Side-chain chemistry at a minibinder interface with a Vibrio pentapeptide repeat protein

A protein surface that mixes exposed backbone, oily side chains and charges poses a problem of selective burial. A partner must displace water from the nonpolar groups while replacing the hydrogen bonds that water makes to the polar ones. The site considered here, on a pentapeptide repeat-containing protein from Vibrio anguillarum, is such a surface, and the partner is a 71-residue minibinder. Every structure and outcome below is computed by prediction, not measured.

Target sequence (possibly a single domain): MDFTNSKLFELKFQDSKLVGVDWTKATWPVYHSDFELSFKRCILNDSSFFGLTLNELVLDECKLHDVDFREGNFAGSIMIYSDF

Starting binder: DSSDREPLSKSVNLKDVDEPIEVYGDDDDFGIYIYKEDGVYYLKFKDGDDEIVIQYNNEDILFNVILYRRN

Modelled complex:
Amino acid sequence: MDFTNSKLFELKFQDSKLVGVDWTKATWPVYHSDFELSFKRCILNDSSFFGLTLNELVLDECKLHDVDFREGNFAGSIMIYSDF
Amino acid sequence: DSSDREPLSKSVNLKDVDEPIEVYGDDDDFGIYIYKEDGVYYLKFKDGDDEIVIQYNNEDILFNVILYRRN
């Protein structure tokens, strides 16, 4: 029996100000639906996630005013305690 | 060495970055990179062949980030 102990790519932002970031222009890992990206207590106001598929996105206690989530797929994501 | 597996924890206010090329990491294979290419500012979070690269044009960005090493 062979056990492979590996983790997905994981990036966590905490207490961050990321106002007006266009995530649609980002480069993502090759299998971007398999990476973990989380924001806790972050200000993401005016940012765009338009048309993105992010299955492992976490938004916890975030400010999300005027964030563009249209045309995306966030079904596997967690969005809690946040102010839209 | 097990120390090579420690997460990279960094707090950066981009308005305090005087040079567009900054490197926070152990080598070219893992780290946080802030650079300018063709007039565009980039922020890269890298672990091996996997990376997230975002563009920024607002110097009023402050991030507190933990980048985990998979290996």

In the starting model, the binder's sixth strand pairs with the target backbone at Glu10, Lys12, Gln14 and Lys17, while side chains from its fourth to sixth strands meet target Phe9, Leu11, Phe13, Trp23, Trp28, Pro29 and Phe35. Each trial mutates the running best binder and is compared with it.

1. The variant combining p.Asp50Arg, p.Asp60Tyr and p.Phe63Met is predicted to be detrimental. Binder Arg50, on the fifth strand, gives up target Pro29 but gains a salt bridge to target Asp34, and Met63 still touches target Phe13. Binder Tyr60, however, loses the aspartate's salt bridge to target Lys17 and finds no lasting replacement. That loss may outweigh the gain, although no mutation is isolated.

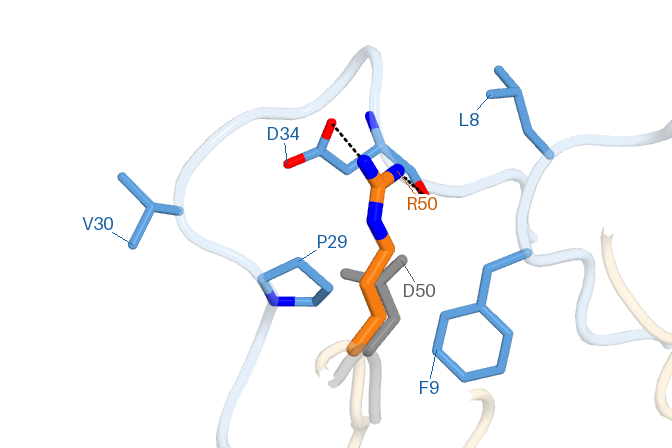
Position 50 in p.Asp50Arg near target Phe9, Pro29 and Asp34, with the old side chain gray, the new one orange and target residues blue. Each close-up shows one of several predicted models, with close polar atoms joined by dashes; a bond that most other predictions lack is treated as absent in the text.

2. Given p.Ile52Lys, the model expects greatly diminished binding. Binder Ile52, on the fifth strand, lies against target Phe9, Trp28, Pro29 and Phe35; with lysine, no reliable complex emerges. The likely reason is the cost of burying a charge among nonpolar rings.

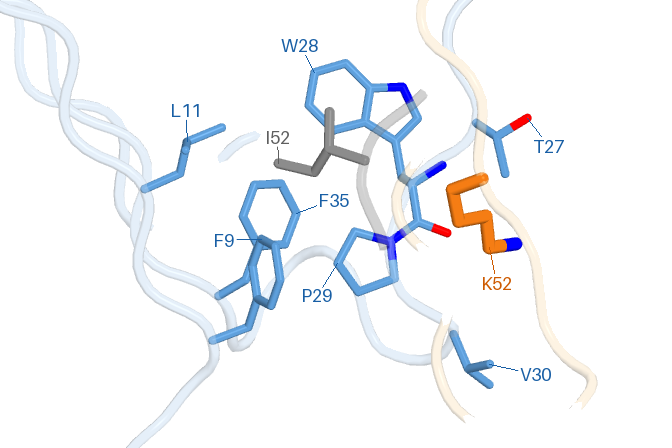
The p.Ile52Lys variant superimposed on the earlier pose, beside target Phe9, Trp28, Pro29 and Phe35.

3. Once p.Tyr33Leu, p.Phe45Pro and p.Val53Thr are in the sequence, predicted affinity is far lower, and the binder's placement becomes uncertain. Binder Tyr33 has no persistent target contact, Phe45 covers target Leu11 and Phe13, and Val53 pairs with the backbone of target Thr27. Proline is a plausible culprit, since it removes both an aromatic ring and a backbone hydrogen-bond donor from the fourth strand.

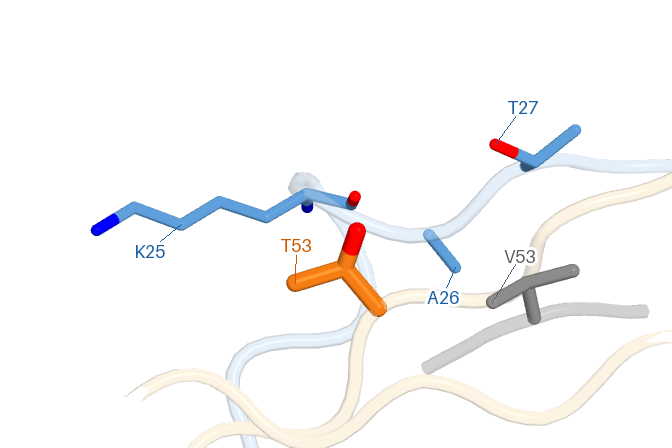
The p.Val53Thr site overlaid on the earlier pose, with target Lys25, Ala26 and Thr27.

4. The mutations considered next are p.Lys46Arg, p.Asp47Met and p.Leu67Lys: modelled binding worsens severely. Binder Lys46 only grazes target Phe9, Asp47 rests on it, and Leu67 covers both Phe9 and Leu11. The variant has no dependable pose, perhaps because Lys67 brings charge to that oily surface.

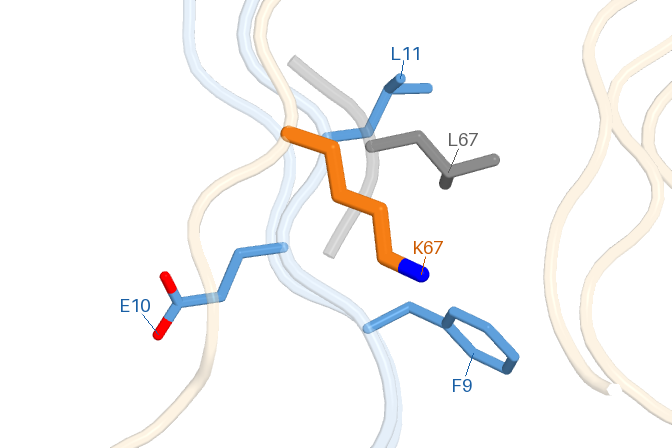
The p.Leu67Lys site with target Phe9, Glu10 and Leu11.

5. The variant combining p.Asp50Asn, p.Tyr56Ile and p.Asn57Asp is predicted to be beneficial, and becomes the running best. Binder Ile56 reaches target Val21, where tyrosine makes no stable contact. Along the same strand, binder Ile52 gains target Leu11, Ile54 gains target Phe13, and Gln55 hydrogen-bonds to the backbone of target Lys25. Binder Asn50 keeps the aspartate's contacts, and position 57 stays clear of the target. A branched aliphatic residue at 56 may seat the strand more closely, but credit belongs to the set.

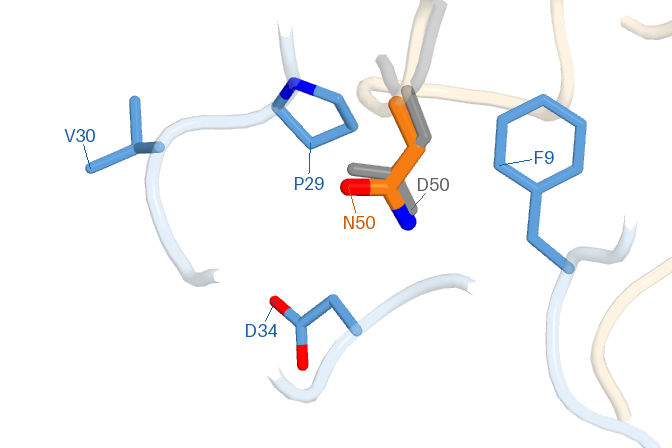
The p.Asp50Asn site with target Phe9, Pro29, Val30 and Asp34.

6. Given p.Asp47Ser, p.Val53Ile and p.Val65Ile, the model expects diminished binding. All three binder positions keep their target partners: Phe9 for Ser47, Thr27 for Ile53, and Leu11 and Phe13 for Ile65. Binder Arg70 even gains a backbone hydrogen bond to target Leu8, so the contacts leave the decline unexplained.

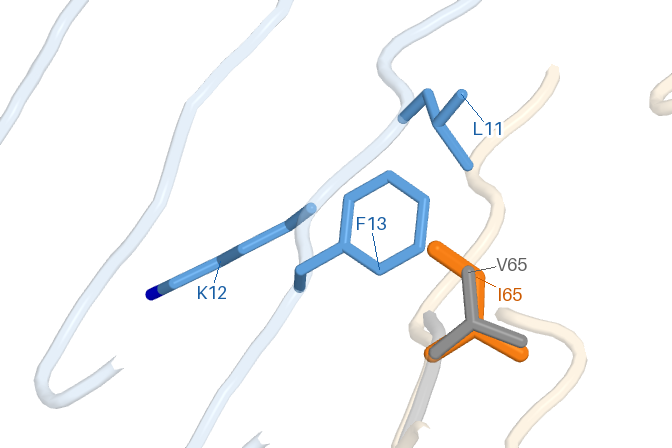
The p.Val65Ile site with target Leu11, Lys12 and Phe13.

7. With p.Phe45Trp, p.Ile66Tyr and p.Tyr68Arg in the sequence, predicted affinity is much lower, and no trustworthy arrangement is found. Binder Ile66 and Tyr68 ordinarily pair with the backbone of target Lys12 and Glu10, and the tyrosine also lies against both residues. Arginine there could repel Lys12, or the bulkier Trp45 could crowd target Leu11 and Phe13.

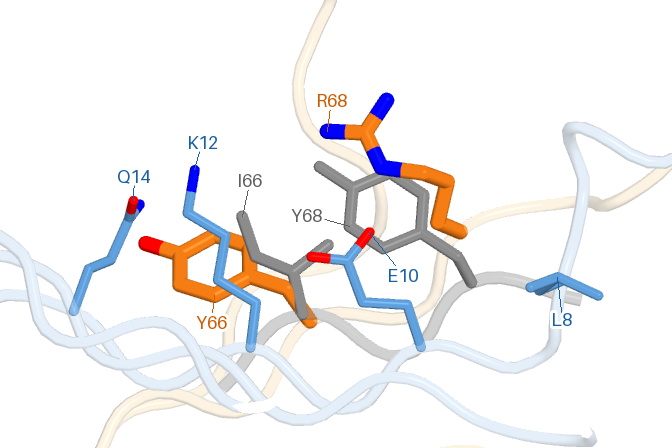
The p.Tyr68Arg and p.Ile66Tyr sites placed on the earlier pose, near target Glu10, Lys12 and Gln14.

8. For p.Phe45Arg, p.Phe63Tyr and p.Leu67Ile together, modelled binding worsens sharply. The original binder residues jointly cover target Phe9, Leu11 and Phe13, whereas the variant cannot be placed with confidence. Arginine's charged group seems the poorest match for this surface, though the added hydroxyl at 63 and altered branching at 67 may contribute.

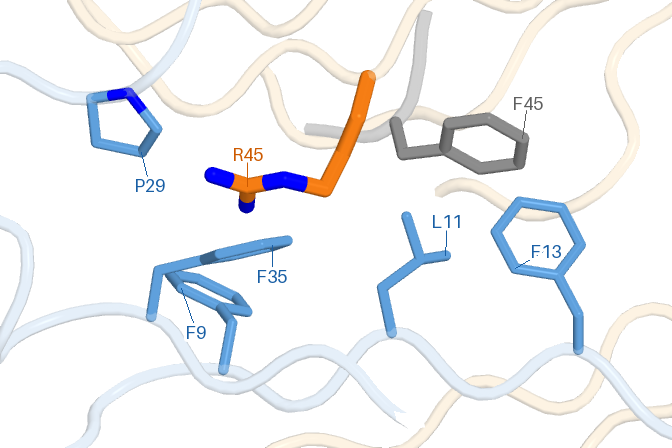
The p.Phe45Arg site with target Phe9, Leu11, Phe13, Pro29 and Phe35.

9. The variant combining p.Arg5Tyr, p.Phe45Val and p.Tyr68Trp is predicted to be detrimental. Binder Val45 retains target Leu11 but no longer reaches Phe13, which binder Leu43 now touches. Binder Trp68 keeps target Glu10 but loses Lys12, and position 5 remains away from the interface. Valine may preserve the pose by being nonpolar while covering too little of the patch.

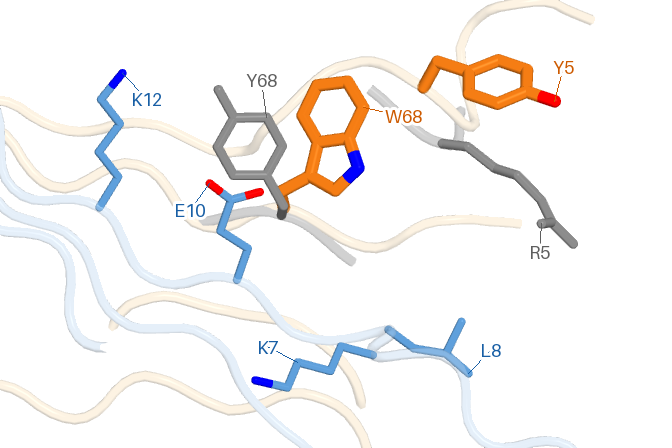
The p.Tyr68Trp and p.Arg5Tyr sites with target Lys7, Leu8, Glu10 and Lys12.

10. Given p.Leu62Gln, p.Phe63Val and p.Arg70Thr, the model expects essentially unaltered binding, and the running best stands. Binder Gln62 keeps the backbone bond to target Lys17, Val63 still meets target Phe13, and Thr70 exchanges packing against target Leu8 for hydrogen bonds to its backbone. These positions appear accommodating, unless opposing effects cancel.

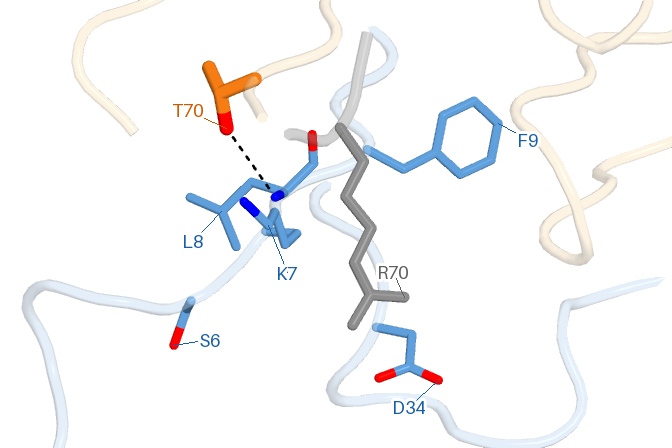
The p.Arg70Thr site with target Lys7, Leu8, Phe9 and Asp34.

11. Once p.Glu51Asp, p.Val53His and p.Arg70Phe are present, predicted affinity is lower. Binder position 51 stays marginal, His53 retains target Thr27, and Phe70 spreads across target Lys7, Leu8 and Glu10. However, binder Ile54 loses target Phe13, and Gln55 its bond to the backbone of target Lys25. Histidine, which favors strands less than valine does, may unsettle these neighbors.

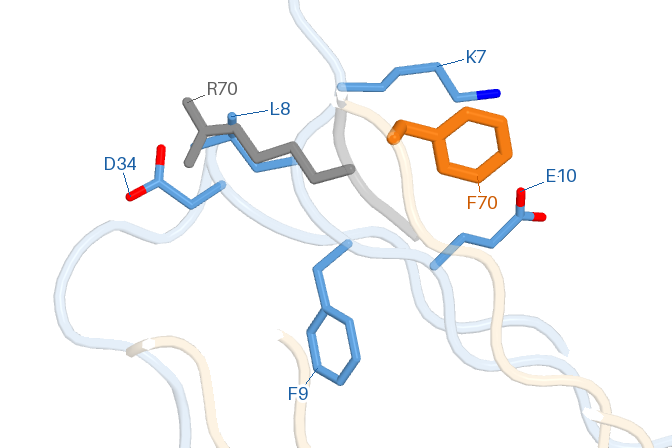
The p.Arg70Phe site with target Lys7, Leu8, Phe9 and Glu10.

12. Here the mutations are p.Asn58Met, p.Asn64Ile and p.Ile66Asp: modelled binding worsens. Binder Asn64 hydrogen-bonds through its side chain to the backbone of target Gln14 and Asp15, which isoleucine can only lean against. Binder Asp66 keeps its backbone bond to target Lys12 but is a poor strand former, and Met58 merely brushes the target. Binder Ile52 and Ile54 also lose target Leu11 and Phe13, respectively. A new salt bridge from binder Arg5 to target Glu10 apparently cannot compensate.

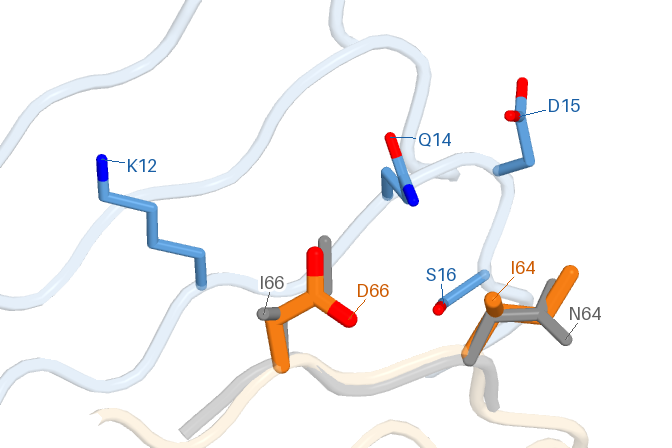
The p.Asn64Ile and p.Ile66Asp sites with target Lys12, Gln14, Asp15 and Ser16.

13. The p.Asn50Asp variant is predicted to be inconsequential and is not retained. The restored binder aspartate touches target Phe9 but not Pro29. Binder Ile52 loses target Leu11, and Tyr68 loses target Lys12, without evident cost. This reversion suggests that the gain in trial 5 comes mainly from position 56, position 57 or both.

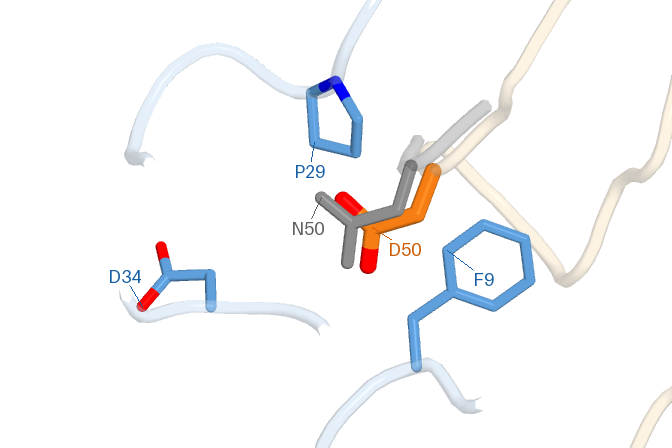
The p.Asn50Asp site with target Phe9, Pro29 and Asp34.

14. Given p.Asn71Glu, the model expects much the same binding, leaving the running best in place. The binder's terminal residue keeps its backbone bond to target Lys7 and now also rests against it. No salt bridge appears, perhaps because both charges remain well hydrated.

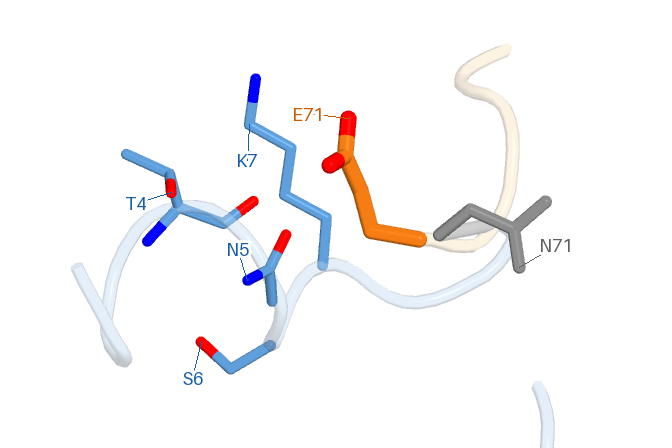
The p.Asn71Glu site with target Asn5, Ser6 and Lys7.

15. Once p.Leu67Tyr is in the sequence, predicted affinity is lower. Binder Tyr67 still covers target Phe9 and Leu11. Binder Ile52 loses target Leu11, but that also happens harmlessly in trial 13, so the contacts explain little. A rigid ring with a polar tip may simply fit less well than leucine.

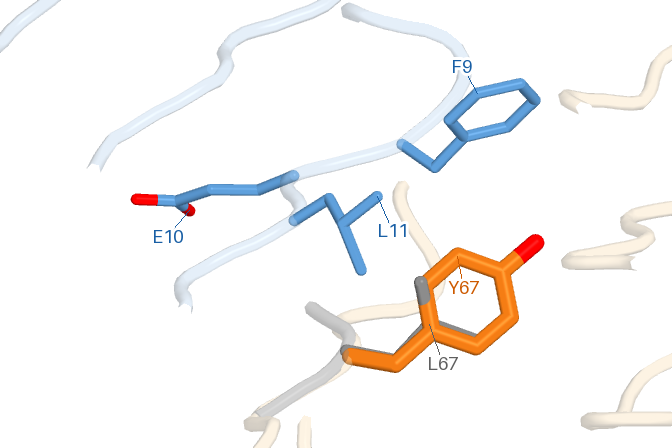
The p.Leu67Tyr site with target Phe9, Glu10 and Leu11.

16. For p.Leu67Asp, modelled binding worsens drastically, and no credible pose remains. A short carboxylate is ill suited to replace leucine against target Phe9 and Leu11. Together with trials 4 and 15, this suggests that binder position 67 prefers aliphatic bulk and resists charge.

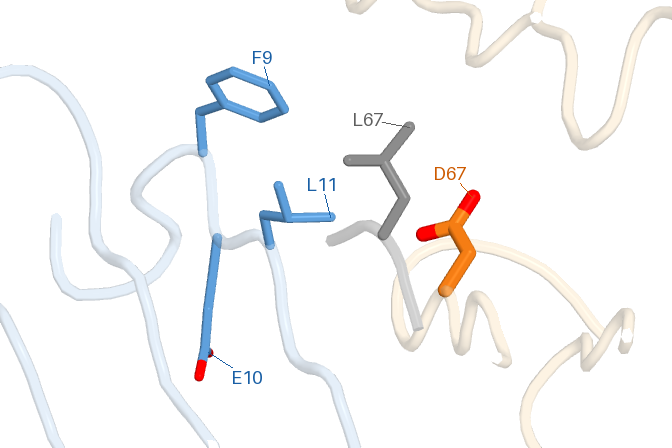
The p.Leu67Asp variant superimposed on the earlier pose, with target Phe9, Glu10 and Leu11.

17. The p.Ile61Tyr variant is predicted to be detrimental. In this binder loop, isoleucine touches target Leu18; tyrosine keeps that contact, adds target Val21 and hydrogen-bonds to the backbone of target Val19. The richer contacts do not account for the result, although accommodating the ring might strain the loop.

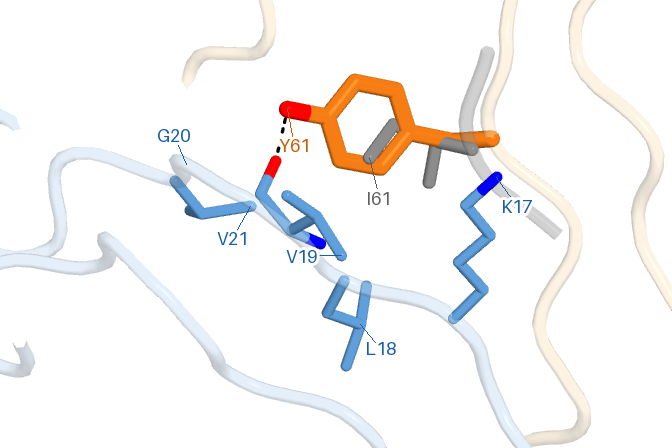
The p.Ile61Tyr site with target Leu18, Val19 and Val21.

18. Given p.Tyr33Leu, the model expects improved binding, and this variant becomes the running best. Neither residue at this position on the binder's third strand holds a contact with the target, so the effect is presumably indirect, perhaps through packing within the binder. The failure in trial 3 therefore more likely reflects its other mutations.

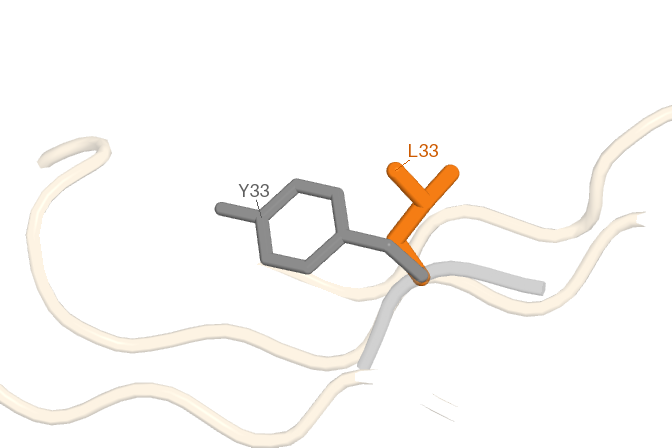
The p.Tyr33Leu site, with no target residue near enough to be drawn.

19. With p.Leu62Tyr in the sequence, predicted affinity is about unchanged, and the mutation is not kept. Binder Tyr62 preserves the backbone bond to target Lys17 and adds packing against target Ser16 and Lys17. As with glutamine in trial 10, the main chain seems to matter more here than the side chain.

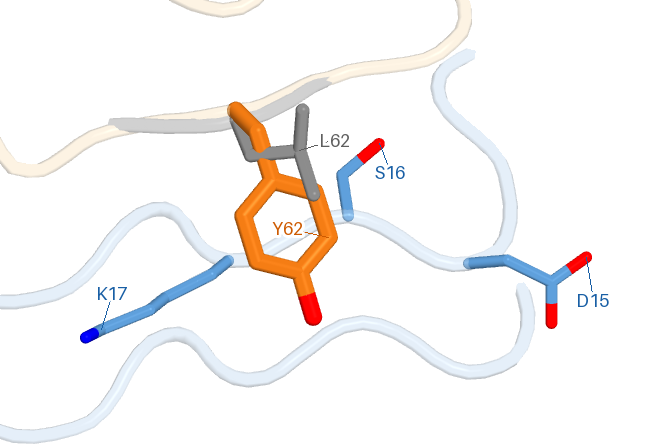
The p.Leu62Tyr site with target Asp15, Ser16 and Lys17.

The overall best design is that of trial 18, carrying p.Tyr33Leu, p.Asp50Asn, p.Tyr56Ile and p.Asn57Asp. Its interface is modelled with confidence, and its predicted binding is far better than that of the starting binder.

Final binder: DSSDREPLSKSVNLKDVDEPIEVYGDDDDFGILIYKEDGVYYLKFKDGDNEIVIQIDNEDILFNVILYRRN

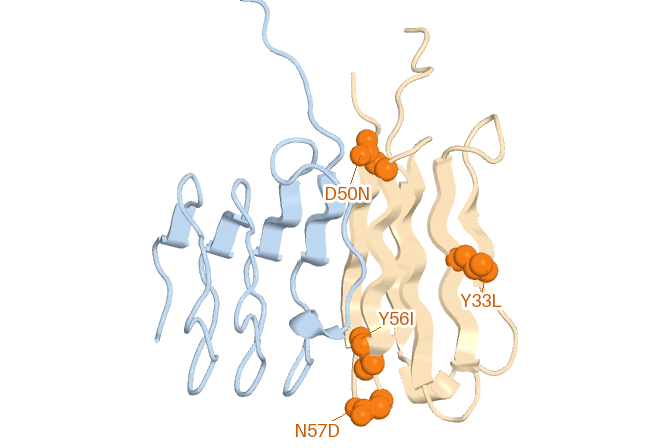
The whole final complex, with the target pale blue, the binder pale orange and side chains that differ from the start as orange spheres.

The predictions favor a binder that pairs a strand with the target's exposed backbone, through binder positions 62, 64, 66 and 68, and covers the adjoining nonpolar surface with well-fitted side chains. The clearest preferences are binder Ile52, against target Phe9, Trp28, Pro29 and Phe35, and binder Leu67, against target Phe9 and Leu11. Combined mutations give weaker support to binder Phe45 over target Leu11 and Phe13, Ile56 beside target Val21, Asn64 bonding to the target backbone, and Asp60 opposite target Lys17. Away from the interface, leucine is favored over tyrosine at binder position 33, while positions 50, 62 and 71 allow some latitude. The predictions disfavor charge at binder positions 52 and 67, probably proline or arginine at 45, and tyrosine at 61 or 67, where a larger side chain brings no better fit.